Target, bifunctional isochorismate lyase/aryl carrier protein/2,3-dihydroxybenzoate-AMP ligase from Paracoccaceae (possibly a single domain): MSDALLTESATVLDPAQITRDWLEARVSKMIDDEEEIDPEENLLLYGLDSISVMQLISDLRGAGVGLSFAELGQQPTLNKWWNLIAAKLPR

Starting design, a 77-residue minibinder: SRYMRILWRLVEAAKKISPEAGRVVRDFAEAVERVERSGVVGPGRFRERLRRAALFLADYFIEVDPAARDEAERILQ

Here is the predicted structure of the unmutated complex.
């Protein structure tokens, strides 16, 4: 029961590893569903897990990408999230 | 539908907190309406997705306005 809460990885992401494909793969794991993601659709409709979103925020912060839950929640779409992340990546 | 009436009341409540909160909930309510109208998602799966969305919105509102969190969770359960 508590194993999901204990499985947090302390892996520090290299910013070069943060790509659009990386984000798509990460979000696909968050929704626990085989449904293809429409990059402009509200991710909440796919059953988005808020704990997983907090883990994403923590991982991004470790790579130097500081985003808040409020920023991601403002428009929770794959495209918007990538635009927010890309704007904060080095280079 | 019953979900749409509840969600539109949540939109009105969120607008009183801030215009941004109102827009976040309105965008979600519109997305729910599209999915409900399409009939693609079954009722049980749909309810579970709405429950998870309520938890997400509660966490969003903690950062924007903590007073709105409990209402969002209640309305979407």
């Amino acid at each position: 029961m508590s194993d999901a809460l204990l499985t947090e990885s302390a892996t520090v992401l290299d910013p070069a590893q943060i790509t659009r494909d990386w984000l798509e793969a990460r979000v696909s794991k968050m929704i626990d569903d085989e449904e293809e993601i429409d990059p402009e659709e509200n991710l909440l409709l796919y059953g988005l897990d808020s704990i997983s979103v907090m883990q994403l925020i923590s991982d991004l912060r470790g790579a130097g990408v500081g985003l808040s839950f409020a920023e991601l929640g403002q428009q929770p779409t794959l495209n918007k999230w990538w635009n927010l992340i890309a704007a904060k990546l080095p280079r | 539908s019953r979900y749409m009436r509840i969600l539109w009341r949540l939109v009105e409540a969120a607008k009183k907190i801030s215009p941004e909160a109102g827009r976040v909930v309105r965008d979600f309510a519109e997305a729910v309406e599209r999915v409900e109208r399409s009939g693609v998602v079954g009722p049980g799966r749909f309810r579970e997705r709405l429950r998870r969305a309520a938890l997400f919105l509660a966490d969003y509102f903690i950062e924007v306005d903590p007073a709105a969190r409990d209402e969002a969770e209640r309305i979407l359960q």

The binder's helices 2 and 3 cover a largely nonpolar target surface that includes L44, L45, F69, A70 and G73. Beside it lies an acidic target loop, D32 to E35. Every binding effect described here, like every structure, is computed rather than measured. Each mutant is built on the best design so far.

E63A shortens a binder glutamate in helix 3 that lies against target F69 and A70 and hydrogen-bonds to their backbone. Relative to the starting design, the mutation makes the predicted interaction stronger, and it is kept. A63 touches only A70, while binder R52 gains a salt bridge to target D32. Removing a charge from a nonpolar patch may outweigh the lost hydrogen bonds.

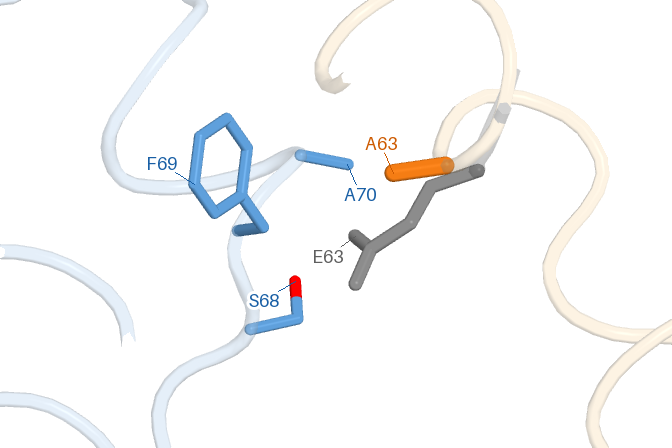
E63A, with the old side chain gray, the new one orange, and target S68, F69 and A70 blue. Only one of the repeated predictions is pictured each time, with dashes for its possible hydrogen bonds; the text goes by what most predictions agree on, which may be fewer bonds.

F28W enlarges a helix 2 ring that rests on target L44 and L45. Against the best design so far, the mutant ranks lower for predicted binding and is dropped. W28 touches target N42 and L44 but loses L45, suggesting that the larger ring fits less well over the leucines.

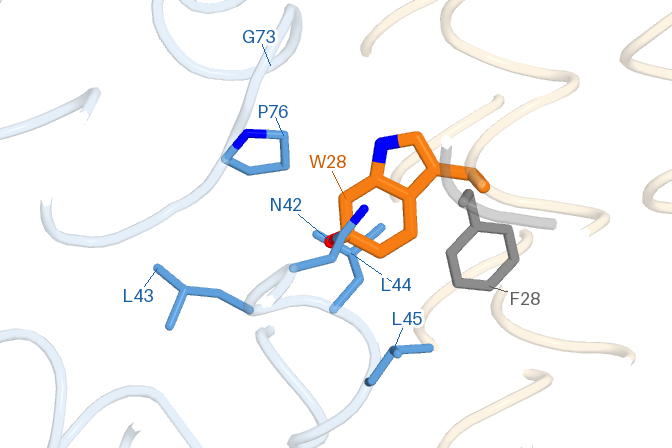
F28W near target N42, L44 and L45.

E20T replaces a helix 2 glutamate that touches target Q74. The computed binding call is about unchanged, so E20 stays. Threonine also touches Q74, and the contact apparently needs no charge.

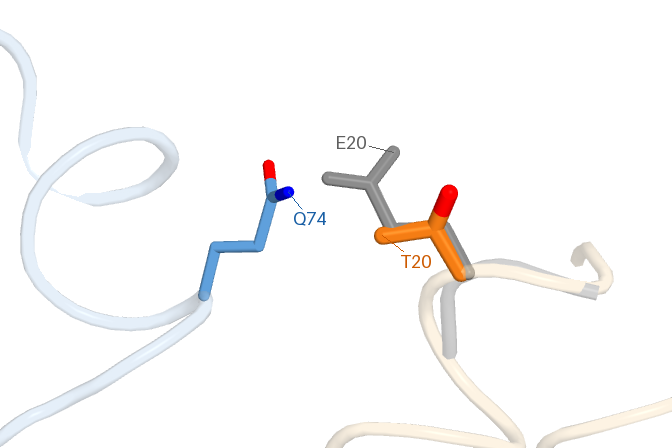
E20T beside target Q74.

R52Y and F56Q come together in helix 3. Binder R52 pairs with target D32 and hydrogen-bonds to the G47 backbone, while binder F56 nestles among target L44, L48, S50, V53, F69 and G73. With both applied, binding is expected to weaken greatly, and neither is kept. The mutant has no reliable placement on the target. Losing the salt bridge, putting a polar amide in a nonpolar pocket, or both could be responsible.

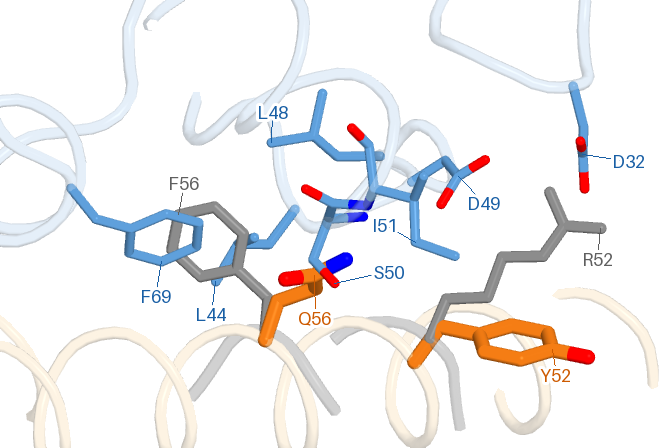
R52Y and F56Q overlaid on the earlier design's pose, with target D32, L44, L48 and F69.

R49F replaces a helix 3 arginine that forms a salt bridge with target E35, hydrogen-bonds to the L45 backbone and lies along Y46 and G47. All told, the mutant is predicted to bind far more weakly and is discarded. Its bound position is uncertain, but a plausible cause is the loss of positive charge beside the acidic loop.

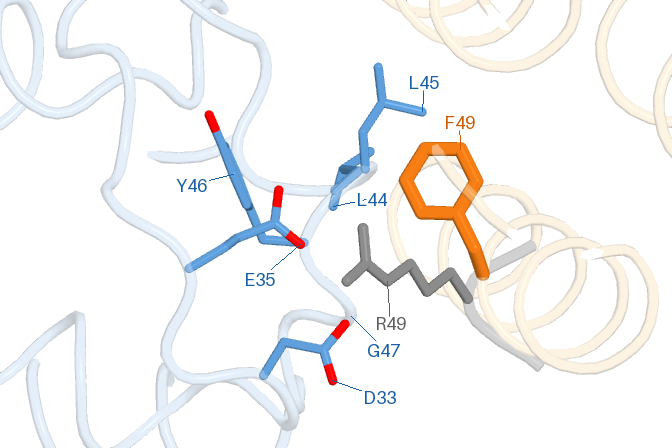
R49F overlaid on the earlier design's pose, with target E35, L45 and Y46.

V35L in helix 2 and A53Y in helix 3 enlarge residues that touch target L45 and L44, respectively. The modelled hold on the target becomes much looser, and both are dropped. L35 still touches L45, and Y53 contacts both leucines and hydrogen-bonds to their backbone, but binder F28, R52 and L57 lose packing contacts. Added bulk may displace its neighbours, though neither mutation is tested alone.

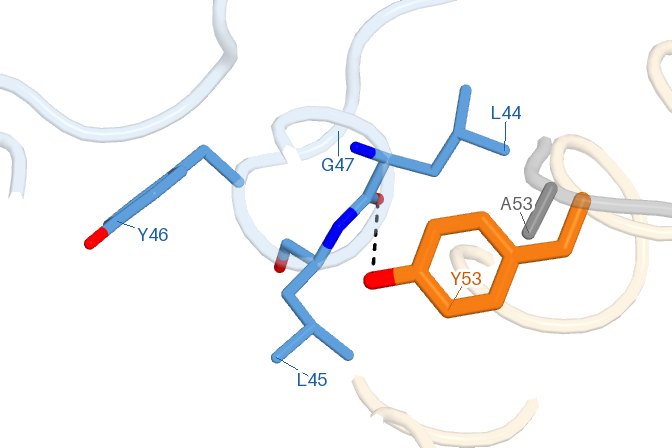
A53Y with target L44, L45, Y46 and G47.

R49E reverses the charge of the binder arginine that pairs with target E35. Relative to the best design so far, it makes the predicted interaction far weaker, so R49 stays. No dependable complex emerges, probably because the acidic loop repels glutamate.

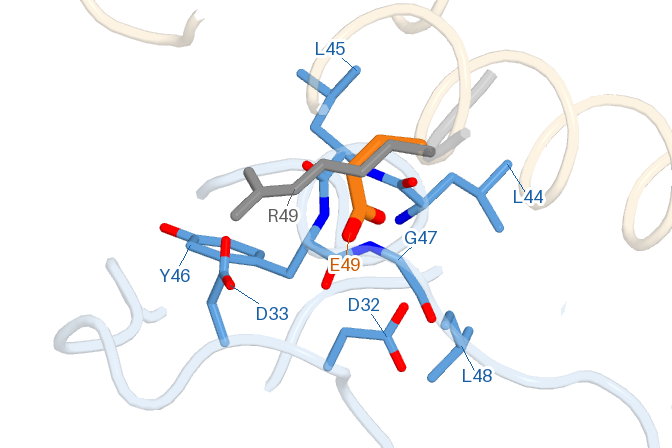
R49E overlaid on the earlier design's pose, with target D32, D33 and L45.

R45K changes a helix 3 arginine that has no consistent target contact at this stage. The mutant ranks about equally for computed binding and is not adopted. K45 forms a salt bridge with target E34, perhaps too exposed to water to add much.

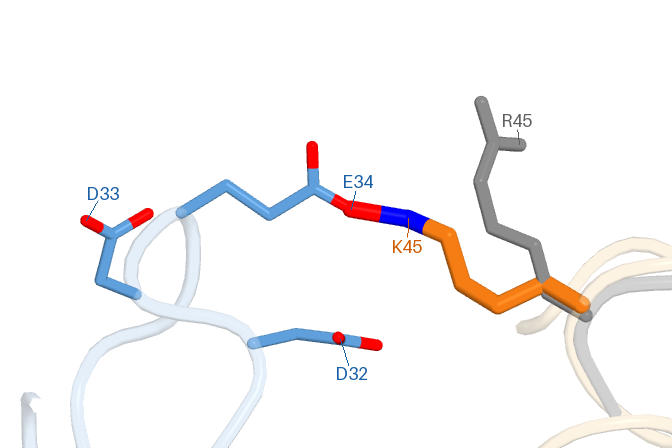
R45K near target D32, D33 and E34.

R49K puts lysine where the binder's arginine meets target E35, L45, Y46 and G47. Predicted binding is essentially unchanged, and R49 is retained. K49 lacks the backbone hydrogen bond to L45, but pairs with target D33 and E35 and still lies along Y46 and G47. A long, positive side chain seems to suffice.

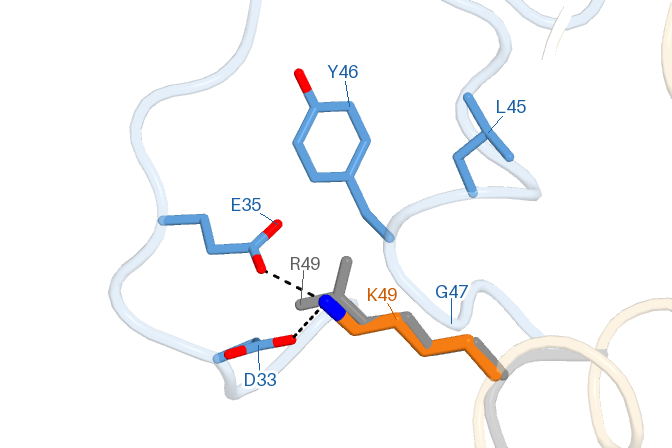
R49K with target D33, E35, Y46 and G47.

V24S replaces a helix 2 valine that leans on target Q74. When it is applied, binding is expected to strengthen, and the mutation is carried forward. S24 keeps that contact and hydrogen-bonds to the backbone of target G73 and Q74. Binder Y60 now reaches Q74, while binder E20 lets go. A small hydroxyl side chain likely suits these backbone groups better than valine's methyls.

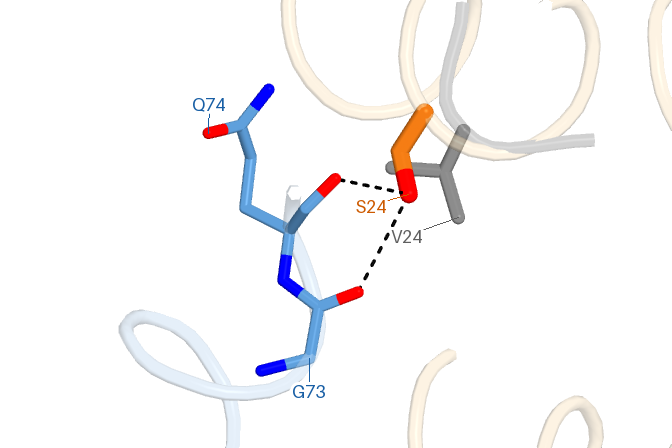
V24S beside target G73 and Q74.

R49Y and Y60L are combined in helix 3. Binder R49 now pairs with target D33 and still meets L45 to G47, and binder Y60 covers target F69, A70, G73 and Q74. Overall, the mutant is predicted to bind much more weakly and is set aside. Its contacts cannot be assigned with confidence. Either the lost charge or the lost ring at position 60 could explain the drop.

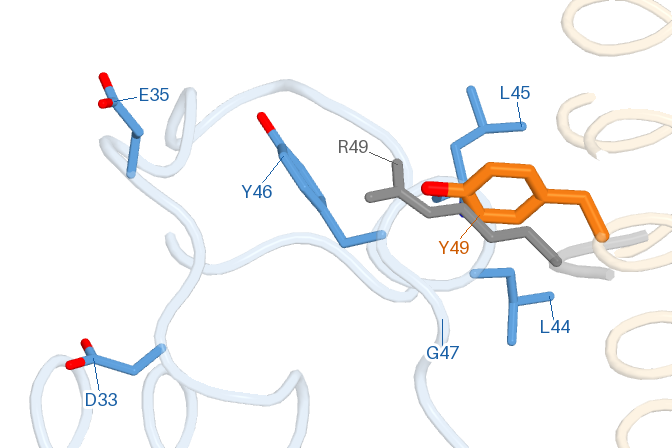
R49Y with target D33, E35, L45 and Y46.

R45K is tried again with S24 present, where binder R45 still lacks a steady partner. The computed hold is neither tighter nor looser, so arginine stays. K45 only grazes target D32, consistent with a peripheral position that accepts either positive residue.

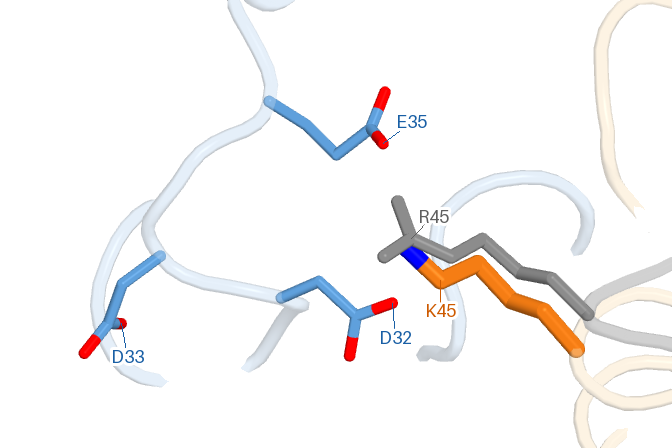
R45K near target D32, D33 and E35.

Y60H swaps the binder ring covering target F69, A70, G73 and Q74. Compared with the best design so far, it makes the modelled interaction far weaker and is rejected. H60 touches the same residues, although binder R34 loses its salt bridge to target E41 and binder A63 leaves F69. The contacts hardly explain so large a drop, but a smaller, more polar ring may cover the patch poorly.

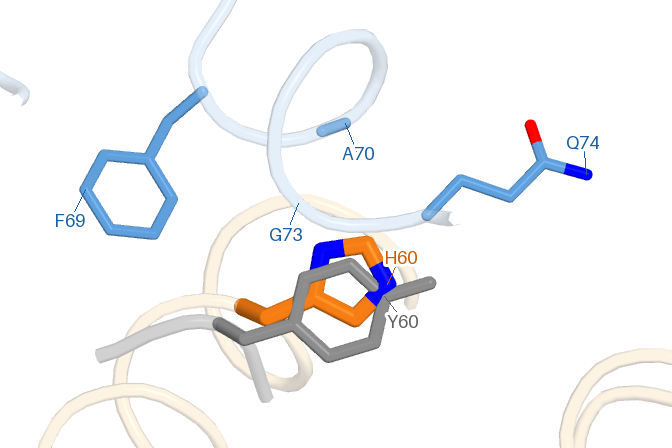
Y60H against target F69, A70, G73 and Q74.

R49Q neutralizes the binder residue that pairs with target D33 and contacts L45, Y46 and G47. The mutant ranks far lower for predicted binding and is dropped. Q49 keeps only the hydrogen bond to the L45 backbone. Since lysine does without that bond, charge and packing appear to matter more.

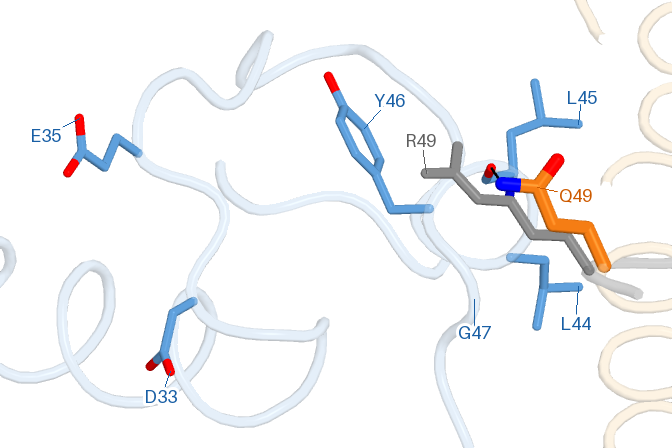
R49Q with target D33, E35, L45 and Y46.

V32A in helix 2 and L57Y in helix 3 change residues that only brush target L45 and L44, respectively. The computed binding call is greatly improved, and both are carried forward. A32 remains marginal, whereas Y57 rests on L44 and hydrogen-bonds to target N42. Binder F56 gains target P76, while binder A31, R34 and R52 lose contacts. The new ring may fill spare room, but the effects of the two mutations cannot be separated.

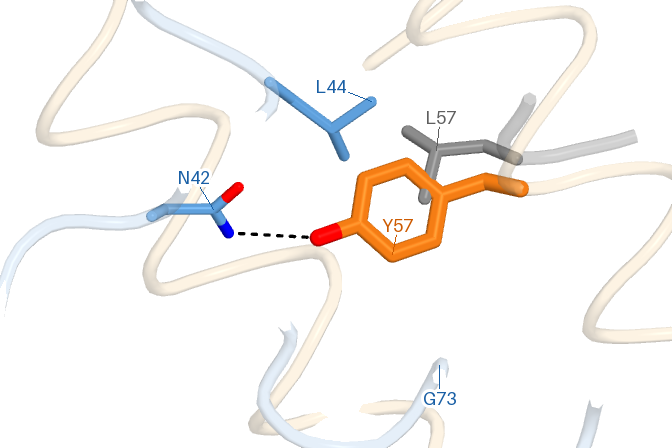
L57Y with target N42, L44 and G73.

Y57W replaces that binder tyrosine, which meets target N42 and L44. With it applied, binding is expected to stay about the same, so Y57 remains. W57 keeps L44 without the N42 hydrogen bond, suggesting that the bond is dispensable or that the larger ring compensates.

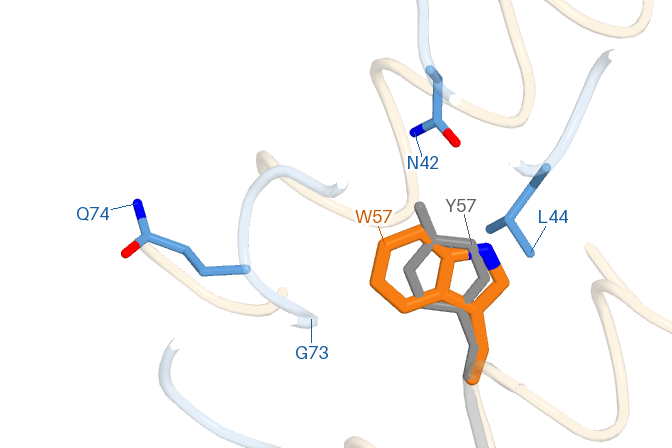
Y57W with target N42, L44, G73 and Q74.

A53W enlarges the helix 3 alanine that sits against target L44. All told, the mutant is predicted to bind far more weakly and is discarded. W53 touches target L44 and L45 and hydrogen-bonds to the L44 backbone, but binder V35 loses L45 and binder R45 loses its salt bridge to target D32. As in the mutant containing A53Y, a large ring probably crowds the interface.

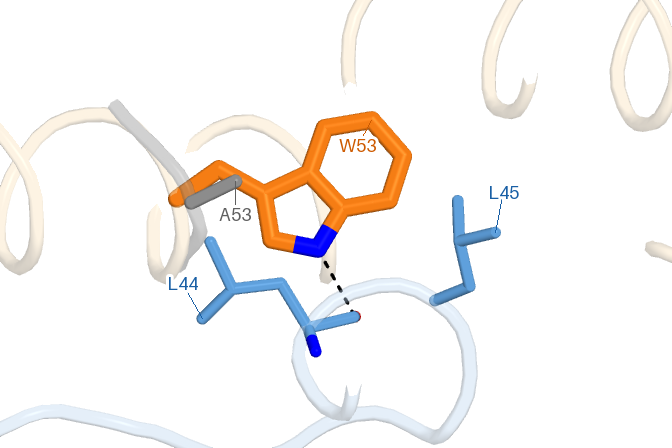
A53W against target L44 and L45.

R49N and A53V are paired in helix 3. Binder R49 here forms salt bridges with target D32 and E35 and contacts L45 to G47, while binder A53 touches target L44. The predicted hold is much looser, and neither is kept. The mutant's position on the target is unresolved. Lost charge, crowding by the branched valine, or both may be the cause.

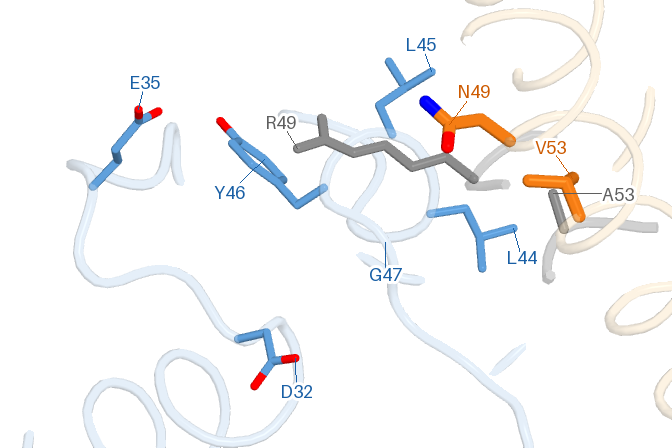
R49N and A53V with target D32, E35, L44 and L45.

The best design overall carries V24S, V32A, L57Y and E63A, and ranks far above the start for predicted binding: SRYMRILWRLVEAAKKISPEAGRSVRDFAEAAERVERSGVVGPGRFRERLRRAALFYADYFIAVDPAARDEAERILQ

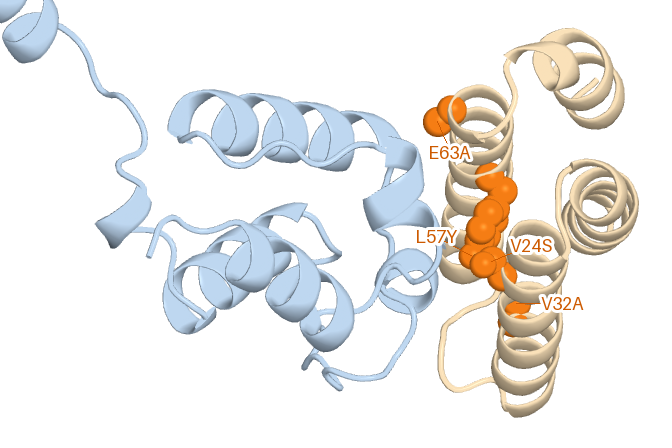
The final complex, with the target pale blue, the binder pale orange, and side chains that differ from the start as orange spheres.

For this target, the predictions favor aromatic packing on the nonpolar surface and positive charge facing the acidic loop. In the confidently modelled final complex, binder F28, F56, Y57 and Y60 supply the rings. Phenylalanine is preferred to tryptophan at 28, and tyrosine strongly to histidine at 60. Position 57 accepts tyrosine or tryptophan, with the gain over leucine seen only alongside V32A. Binder position 49 needs arginine or lysine among the residues tried. R52 and F56 are worth preserving, though they are tested only together.

Small side chains are favored at binder positions 24, 53 and 63: serine at 24 to hydrogen-bond to the target backbone, and alanine at 53 and 63 to sit close to the nonpolar surface. Binder positions 20 and 45 tolerate the changes tried. The predictions argue against a neutral or acidic residue at 49, glutamate at 63, and a large ring at 53, even when that ring makes new contacts of its own.